Residue changes in a nanobody against a DUF5071 domain-containing protein

The target is a DUF5071 domain-containing protein from the Telluria group.

Target sequence: MPNSTKLTDKSDTRAAEAIVAAGGAAAPELLEWVQDINWPVAKILAPFLASAGSNVVPEIRQIFASNDDTWKWSVVVGVVAKSSELIALLRPELERIVHAPTVGERSEGLEQFVAKLLESA

Starting binder, a nanobody numbered sequentially along its chain: QVQLVESGGGLVRPGGSLRLSCAASGSTSSILVMGWYRQAPGKQRELVARITSRGYTRYADSVKGRFTISRDNAKNAVYLQMNSLKPEDTAVYYCNAYSFSGDPSEYWGQGTQVTVSS

Predicted complex (target, then binder):
């Protein structure tokens, strides 16, 4: 298959829609296109990634261990919060955000959001 | 159901100031984070500033030191004081809120135009 389904631009929603329409398990590398939930492609890809189950957990753990607080926010609100399976699988990491947030996580609003997320889970 | 209404936009000369207001109504008790985004013609919407209900703030690098976000939890309002305005600040400014009442929800205002021009 040609690389026409490969993303190269955060505003190329046609390519993002084609990736989702092709189906199958969401590739964990698609998380790089959810660095900011307000990117047009991120809004399309996040629900697809939420359906991936444990397949995306290792990459999400790496994001939570990073210093990219916008990426953490995007993944939490767009992907993890939309999947009861992911909330359960990532519960230790989510609890760390609540109980030992970094300064950036606090300023991004992650501590407060994740606390509410875990209360409802 | 949260509705966000922006006000305070307008035309201002470089170096001038504007104060934007955003009033939230409806089911506002579950709002955790509010903020401002902006979108110039042909550009992507970008974060300007955000503030949590506990008052923690974050700013885009391009506005640090010039813009101040504040929040009045009793009035369910967020404000953006914009000082030392530049032509590159010209954009539609959108109020944004994230709430959590059983499910996470995102809300946007209709936008208010800010034009910085001589």
């Amino acid at each position: 298959m040609p690389n026409s389904t490969k993303l190269t631009d955060k505003s190329d929603t046609r390519a993002a829609e084609a990736i989702v329409a092709a189906g199958g398990a969401a590739a964990p590398e698609l998380l790089e296109w959810v660095q900011d939930i307000n990117w047009p492609v991120a809004k399309i890809l996040a629900p697809f990634l939420a359906s991936a189950g444990s397949n995306v957990v290792p990459e999400i753990r790496q994001i939570f261990a990073s210093n990219d607080d916008t990426w953490k926010w995007s993944v939490v609100v767009g992907v993890v919060a939309k999947s009861s399976e992911l909330i359960a699988l990532l519960r230790p990491e989510l609890e760390r955000i609540v109980h030992a947030p970094t300064v950036g996580e606090r300023s991004e609003g992650l501590e407060q959001f994740v606390a509410k997320l875990l209360e409802s889970a | 159901q949260v509705q966000l209404v922006e006000s305070g936009g307008g035309l201002v000369r470089p170096g001038g100031s504007l104060r934007l207001s955003c009033a939230a109504s409806g089911s506002t008790s579950s709002i955790l984070v509010m903020g401002w985004y902006r979108q110039a013609p042909g550009k992507q919407r970008e974060l300007v500033a955000r503030i949590t209900s506990r008052g923690y703030t974050r700013y885009a690098d391009s506005v640090k030191g010039r813009f101040t976000i504040s929040r009045d939890n009793a009035k369910n309002a967020v404000y953006l004081q914009m000082n030392s305005l530049k032509p590159e600040d010209t954009a539609v400014y959108y109020c944004n809120a994230y709430s959590f009442s059983g499910d996470p929800s995102e809300y946007w205002g209709q936008g208010t135009q800010v034009t910085v021009s001589s």

Every structure and every gain or loss of binding described here was computed by a model, and none was measured.

The first mutant carried R50P, in the binder's second CDR. The old Arg50 packed on the target's Trp73 and Glu108, and its side chain hydrogen-bonded to the backbone of Glu108. R50P was predicted to make a far poorer binder than the starting design, which remained the best design so far. The model settled on no reliable placement for Pro50, so its contacts could not be read. A likely reason is that proline has no positive charge to offer beside the acidic Glu108.

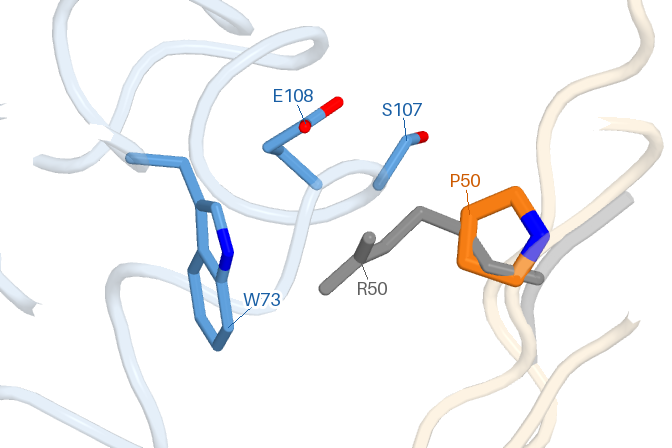
R50P laid onto the earlier design's pose, with the old side chain in gray, the new one in orange and the target's Trp73, Ser107 and Glu108 in blue. Throughout, dashed lines are the polar contacts of just the one model drawn; some don't hold up in repeat predictions, and the text doesn't count them.

The next mutant combined R50Y + F100M + E106S. Arg50 made the contacts just described. In the third CDR, Phe100 packed on the target's Phe113, Lys116, Leu117 and Ser120, while Glu106 formed a salt bridge with the target's Lys43. This mutant was predicted to bind the target far less avidly than the best design so far, and it was dropped. No dependable pose emerged, so the three replacements could not be told apart. The loss of two charged side chains, Arg50 and Glu106, may have contributed.

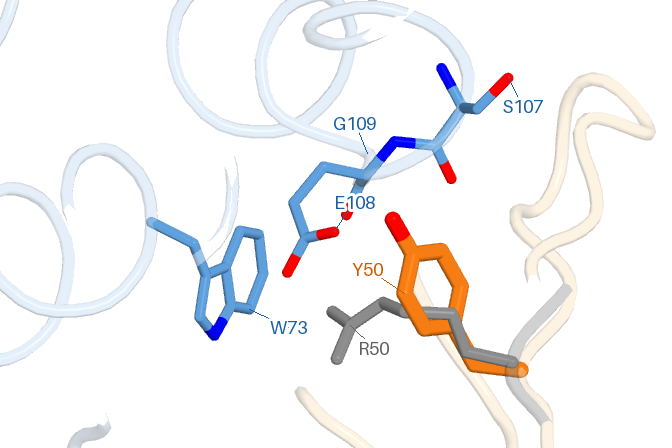
R50Y laid onto the earlier design's pose, near the target's Trp73, Ser107, Glu108 and Gly109.

R58N + Y98L + P104G came next. Arg58, in the second CDR, made a salt bridge with the target's Glu108 and a hydrogen bond to its Thr70. In the third CDR, Tyr98 packed on the target's Trp73 and Val77, and Pro104 on its Ala81, Lys82 and Phe113. With these replacements, the overall complex was predicted to be much more loosely bound, and the best design so far stayed unchanged. The new contacts were again too uncertain to read. Asparagine cannot replace arginine's charge opposite Glu108, which may be part of the cause.

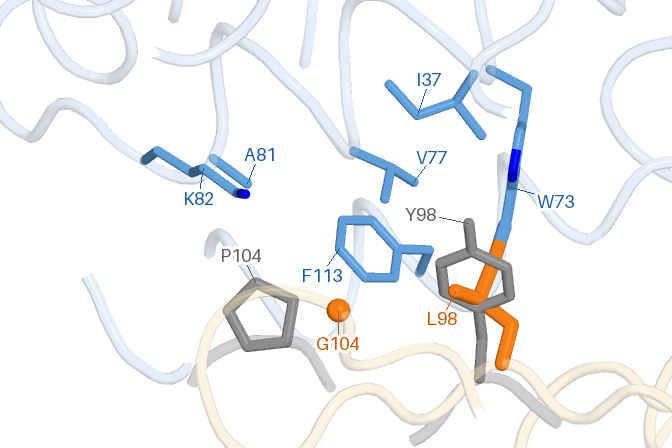
Y98L and P104G, with the target's Ile37, Trp73, Val77, Ala81, Lys82 and Phe113.

The following mutant paired Y56E + F100Y. Tyr56, in the second CDR, packed on the target's Arg106, and Phe100 held its place against Phe113, Lys116, Leu117 and Ser120. The pair was predicted to boost affinity for the target, and both replacements were carried forward. Glu56 still packed on Arg106, and Tyr100 kept all four of its partners, although the binder's Thr52 and Arg54 each lost a hydrogen bond to the target's Gln112. Glutamate's charge may suit Arg106, though the target's like-charged Glu111 was also close. The two effects were not separated.

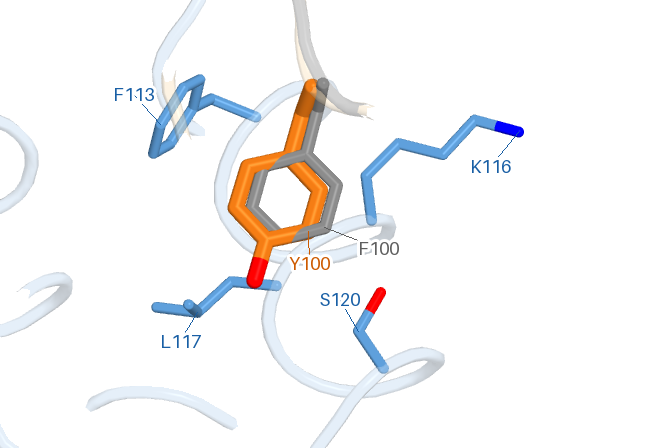
F100Y, with the target's Phe113, Lys116, Leu117 and Ser120.

Position 50 was then tried alone with R50V. Arg50 still packed on the target's Trp73 and Glu108 and hydrogen-bonded to the backbone of Glu108. After R50V, the predicted affinity for the target was far lower, and the arginine was kept. Val50 had no trustworthy placement. Valine is smaller than arginine and uncharged, so it probably could not serve Glu108 in the same way.

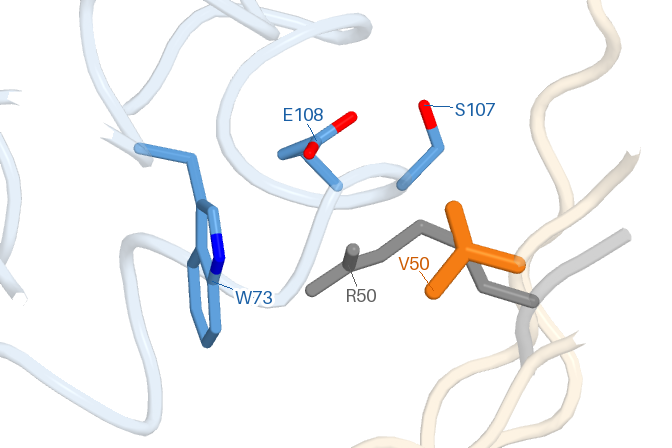
R50V, with the target's Trp73, Ser107 and Glu108.

Consider next Y98L on its own. Tyr98 packed on the target's Trp73 and Val77. This replacement was predicted to worsen binding greatly, and the best design so far stood. Yet Leu98 kept both neighbors and added Phe113, so its own contacts do not explain the drop. Elsewhere, the binder's Tyr37 lost its hydrogen bond to the target's Asn38, and Arg50 no longer packed on Glu108. The weaker hold on Glu108 may have mattered.

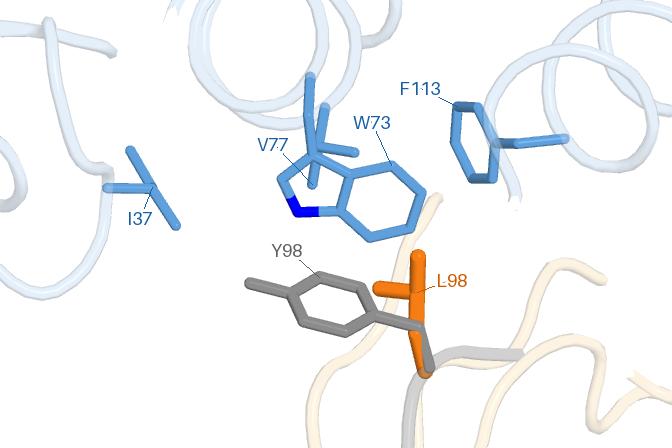
Y98L, with the target's Ile37, Trp73, Val77 and Phe113.

S53Y changed a small residue in the second CDR. Ser53 hydrogen-bonded to the target's Gln112. The mutant was predicted to be a poorer binder than the best design so far, and it was not kept. Tyr53 made only slight contact with Gln112, and the hydrogen bond was gone. That loss of a polar contact is the likeliest reason.

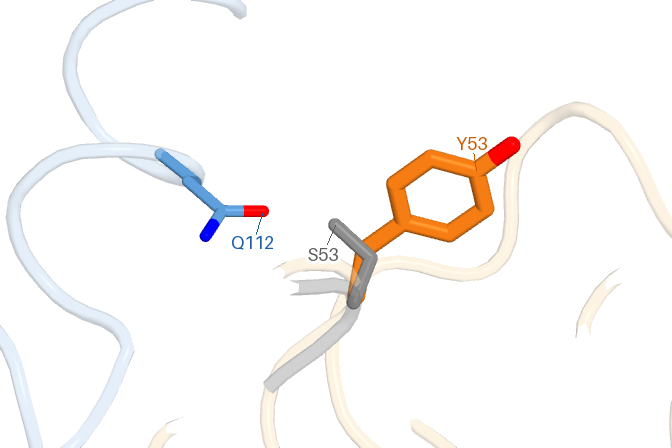
S53Y, with the target's Gln112.

P104Y returned to the third CDR, where Pro104 packed on the target's Ala81, Lys82 and Phe113. The mutant was predicted to bind the target more avidly than the best design so far, and Tyr104 was carried forward. It packed on Val77 and Phe113, giving up Ala81 and Lys82. Nearby, the binder's Tyr98 gained a hydrogen bond to Asn38 and Tyr100 one to Ser120, while their packing on Val77 and Ser120, respectively, was lost. An aromatic ring was probably a better match for Phe113 than proline.

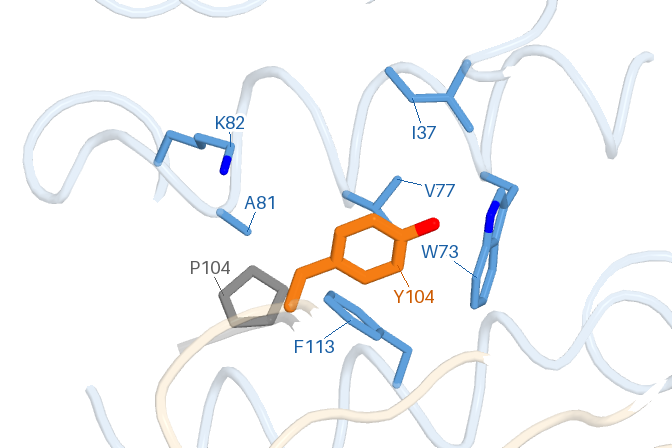
P104Y, with the target's Ile37, Trp73, Val77, Ala81, Lys82 and Phe113.

The next mutant carried E56W + S101D + Y104I. Glu56 packed on the target's Arg106 and Ser107, with Glu111 close by; Ser101 had no steady target contact; Tyr104 packed on Val77 and Phe113. With all three, the overall complex was predicted to be more loosely bound, so none was kept. Trp56 held only Arg106, Asp101 still touched nothing steadily, and Ile104 kept both of its partners. The binder's Thr52 and Arg54 regained hydrogen bonds to Gln112, but those from Tyr98 to Asn38 and Tyr100 to Ser120 disappeared. Losing the aromatic ring at 104 may have hurt, though the trio does not isolate it.

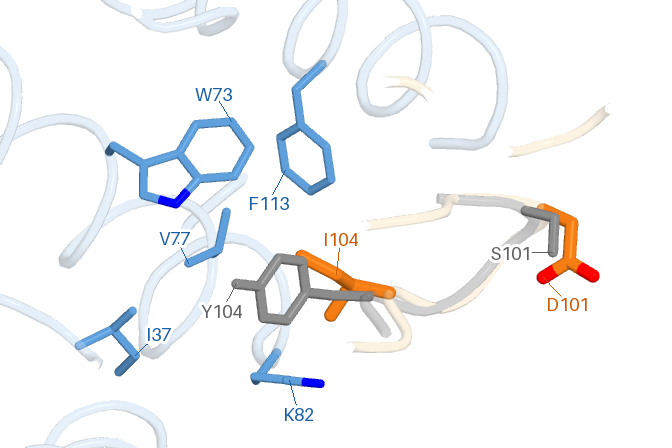
Y104I and S101D, with the target's Ile37, Trp73, Val77, Lys82 and Phe113.

L32M + R50L + S53D followed. Leu32, in the first CDR, packed on the target's Phe113 and Lys116. Arg50 now made a salt bridge with Glu108 as well as hydrogen-bonding to its backbone, and Ser53 hydrogen-bonded to Gln112. Together the replacements were predicted to compromise affinity for the target severely, and they were discarded. No clear pose was found. The missing positive charge at position 50 is a plausible cause, but the other two changes cannot be excluded.

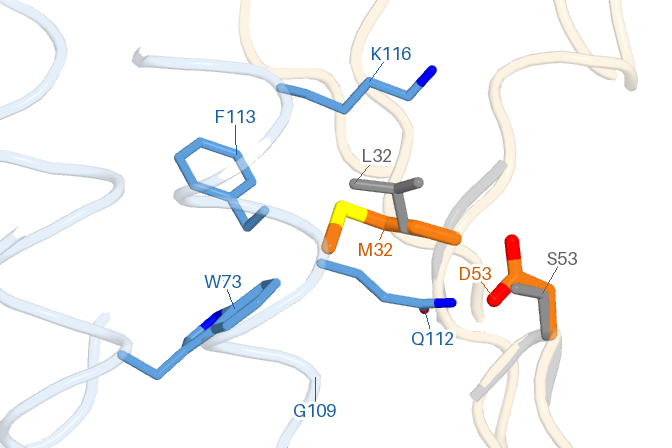
L32M and S53D laid onto the earlier design's pose, near the target's Trp73, Gly109, Gln112, Phe113 and Lys116.

Another trio was L32F + R50A + R54L. Leu32 and Arg50 made the contacts just given, and Arg54, in the second CDR, formed a salt bridge with the target's Glu111 and packed on Gln112. After these replacements, the predicted affinity was far lower, and the best design so far was retained. The binder also sat differently on the target: Phe32 packed on Glu17, Val20, Ile44 and Pro47, Ala50 on Ala21, and Leu54 on Arg14. Removing two positive charges may have loosened the original arrangement.

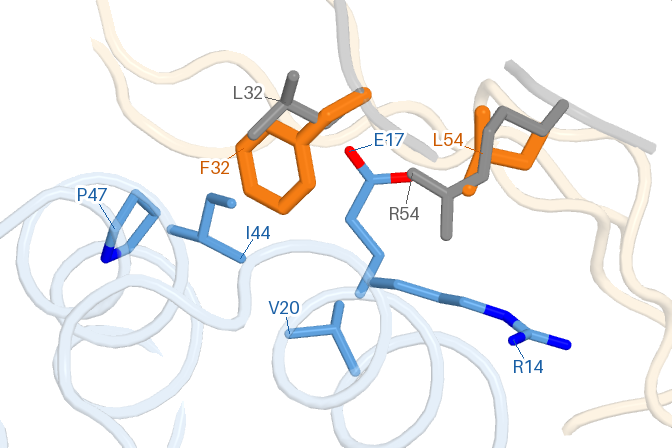
L32F and R54L, with the old binder laid onto the new pose and the target's Arg14, Glu17, Val20, Ile44 and Pro47 shown.

Consider now R54Q + Y98N + Y104W. Arg54 made its salt bridge with Glu111 and packed on Gln112; Tyr98 hydrogen-bonded to Asn38 and packed on Trp73; Tyr104 packed on Val77 and Phe113. This combination was predicted to improve binding, and all three replacements were carried forward. Gln54 kept Gln112 but not the salt bridge, and Asn98 kept Trp73 but not the hydrogen bond. The binder's Tyr37 also lost its hydrogen bond to Asn38. Trp104 kept both partners and added Ile37. Tryptophan's larger aromatic surface may have outweighed the losses, but the trio does not prove it.

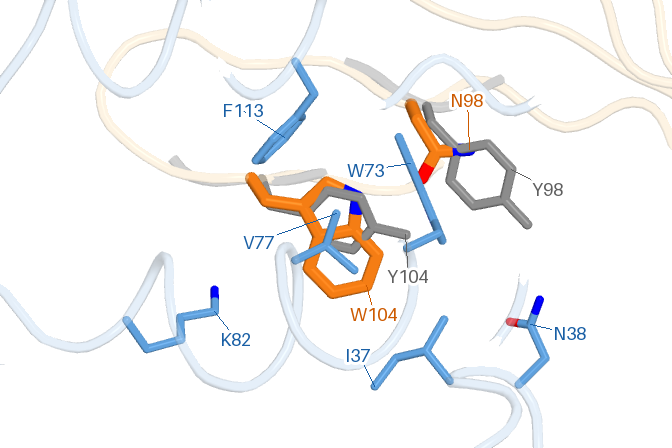
Y104W and Y98N, with the target's Ile37, Asn38, Trp73, Val77, Lys82 and Phe113.

E56Y + Y100F + W104I came next. Glu56 packed on the target's Arg106 and Ser107, near Glu111; Tyr100 on Phe113, Lys116 and Leu117; Trp104 on Ile37, Val77 and Phe113. The mutant was predicted to be a far poorer binder than the best design so far, and it was set aside. Tyr56 kept only Arg106, Phe100 added Ser120, and Ile104 lost Ile37. The binder's Val33 also stopped packing on Trp73. Isoleucine's smaller, non-aromatic side chain may have filled the site less well.

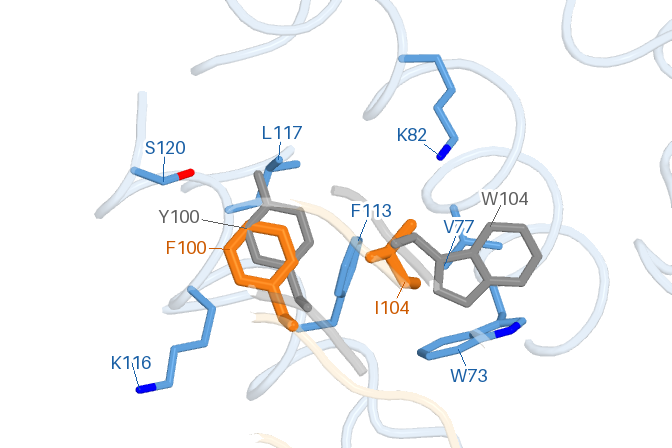
Y100F and W104I, with the target's Trp73, Val77, Lys82, Phe113, Lys116, Leu117 and Ser120.

T52S + S53D + R58H all fell in the second CDR. Thr52 made light contact with the target's Arg106, Ser107, Gly109 and Gln112. Ser53 hydrogen-bonded to Gln112, partly through its own backbone, and Arg58 held Glu108 by a salt bridge and Thr70 by a hydrogen bond. The mutant was predicted to bind the target far less avidly than the best design so far, which was left as it was. The new pose was too uncertain to interpret. Histidine is a weaker carrier of positive charge than arginine, a possible reason that the grouping leaves untested.

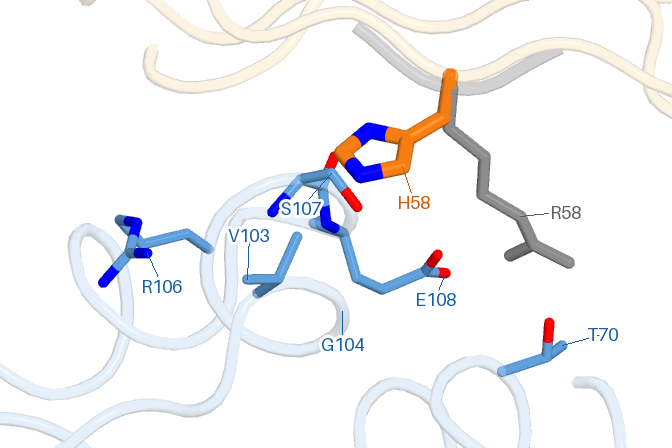
R58H laid onto the earlier design's pose, near the target's Thr70, Val103, Gly104, Arg106, Ser107 and Glu108.

S53A + W104S removed polarity at one site and bulk at another. Ser53 hydrogen-bonded to Gln112, and Trp104 packed on Ile37, Val77 and Phe113. With both replacements, the overall complex was predicted to be much more loosely bound, and neither was kept. Ala53 had no steady target contact. Ser104 kept Phe113 and hydrogen-bonded to Lys82, but lost Ile37 and Val77, and the binder's Glu56 no longer packed on Arg106 or Ser107. Serine was probably too small to replace tryptophan's packing.

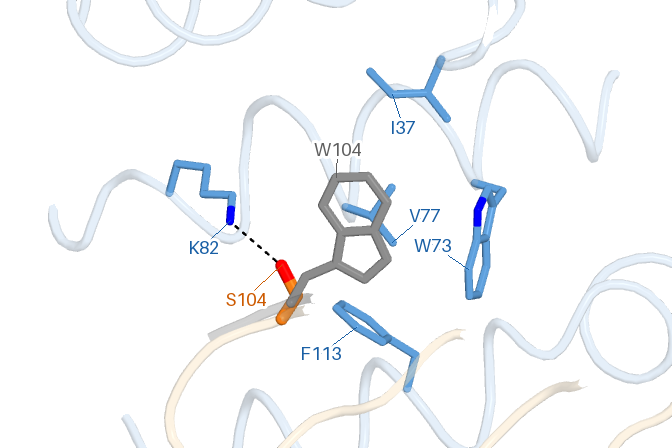
W104S, with the target's Ile37, Trp73, Val77, Lys82 and Phe113.

The last mutant carried R50L alone. Arg50 packed on Trp73 and Glu108, made a salt bridge with Glu108 and hydrogen-bonded to its backbone. R50L was predicted to compromise affinity for the target severely, so Arg50 remained. Leu50 had no reliable pose. Leucine has comparable bulk but no charge, which suggests that greasy packing alone could not do arginine's work here.

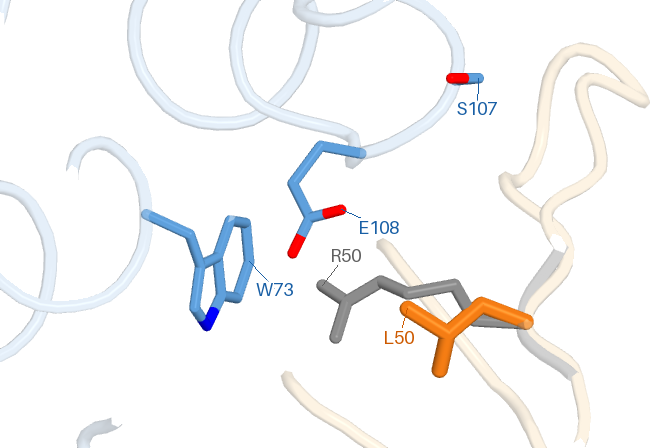
R50L laid onto the earlier design's pose, near the target's Trp73, Ser107 and Glu108.

The overall best was therefore the mutant that brought in R54Q + Y98N + Y104W on top of the earlier gains. Relative to the start it carried R54Q + Y56E + Y98N + F100Y + P104W, and it was predicted to bind far better, with a confidently modelled interface.

Final binder: QVQLVESGGGLVRPGGSLRLSCAASGSTSSILVMGWYRQAPGKQRELVARITSQGETRYADSVKGRFTISRDNAKNAVYLQMNSLKPEDTAVYYCNANSYSGDWSEYWGQGTQVTVSS

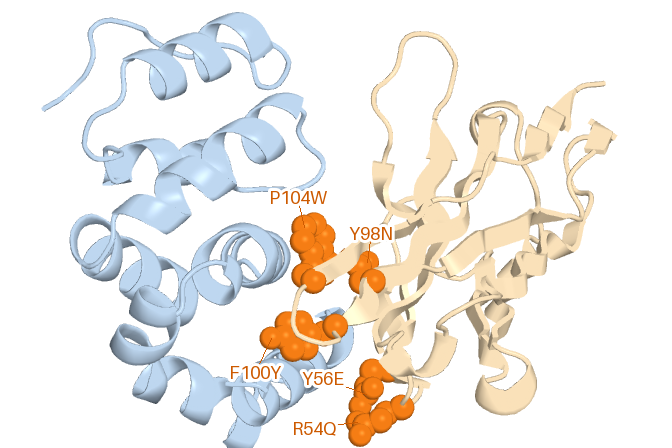
The whole final complex, with the target in pale blue, the binder in pale orange and the side chains that differ from the start as orange spheres.

What did this target want from a binder, as far as the predictions show? Most clearly, they favored arginine at position 50, facing the target's Glu108. Proline, valine and leucine each failed badly there alone, and tyrosine and alanine failed in company. Arginine at 58 also looked worth keeping for Glu108 and Thr70, though asparagine and histidine were tried only within groups.

At 104, the predictions favored a large aromatic side chain against Val77 and Phe113. Tyrosine beat proline on its own, and tryptophan arrived in a successful trio; glycine, isoleucine and serine appeared only in losing groups. At 98, leucine was poor by itself, while asparagine was at least tolerated beside Gln54 and Trp104. Serine at 53 was favored for its hydrogen bonding to Gln112: tyrosine was worse alone, and aspartate and alanine came only in failed combinations.

Support was weaker elsewhere. Glutamate at 56, near Arg106, and tyrosine at 100, against Phe113, Lys116 and Leu117, won as a pair, so their separate worth is unknown. Leucine at 32 and glutamate at 106, paired with Lys43, were best left alone, since their replacements were tried only in losing groups. At 54, glutamine was accepted in a winning trio even without arginine's salt bridge to Glu111. Above all, the predictions advised against giving up the positive charge opposite Glu108, or the aromatic bulk at 104.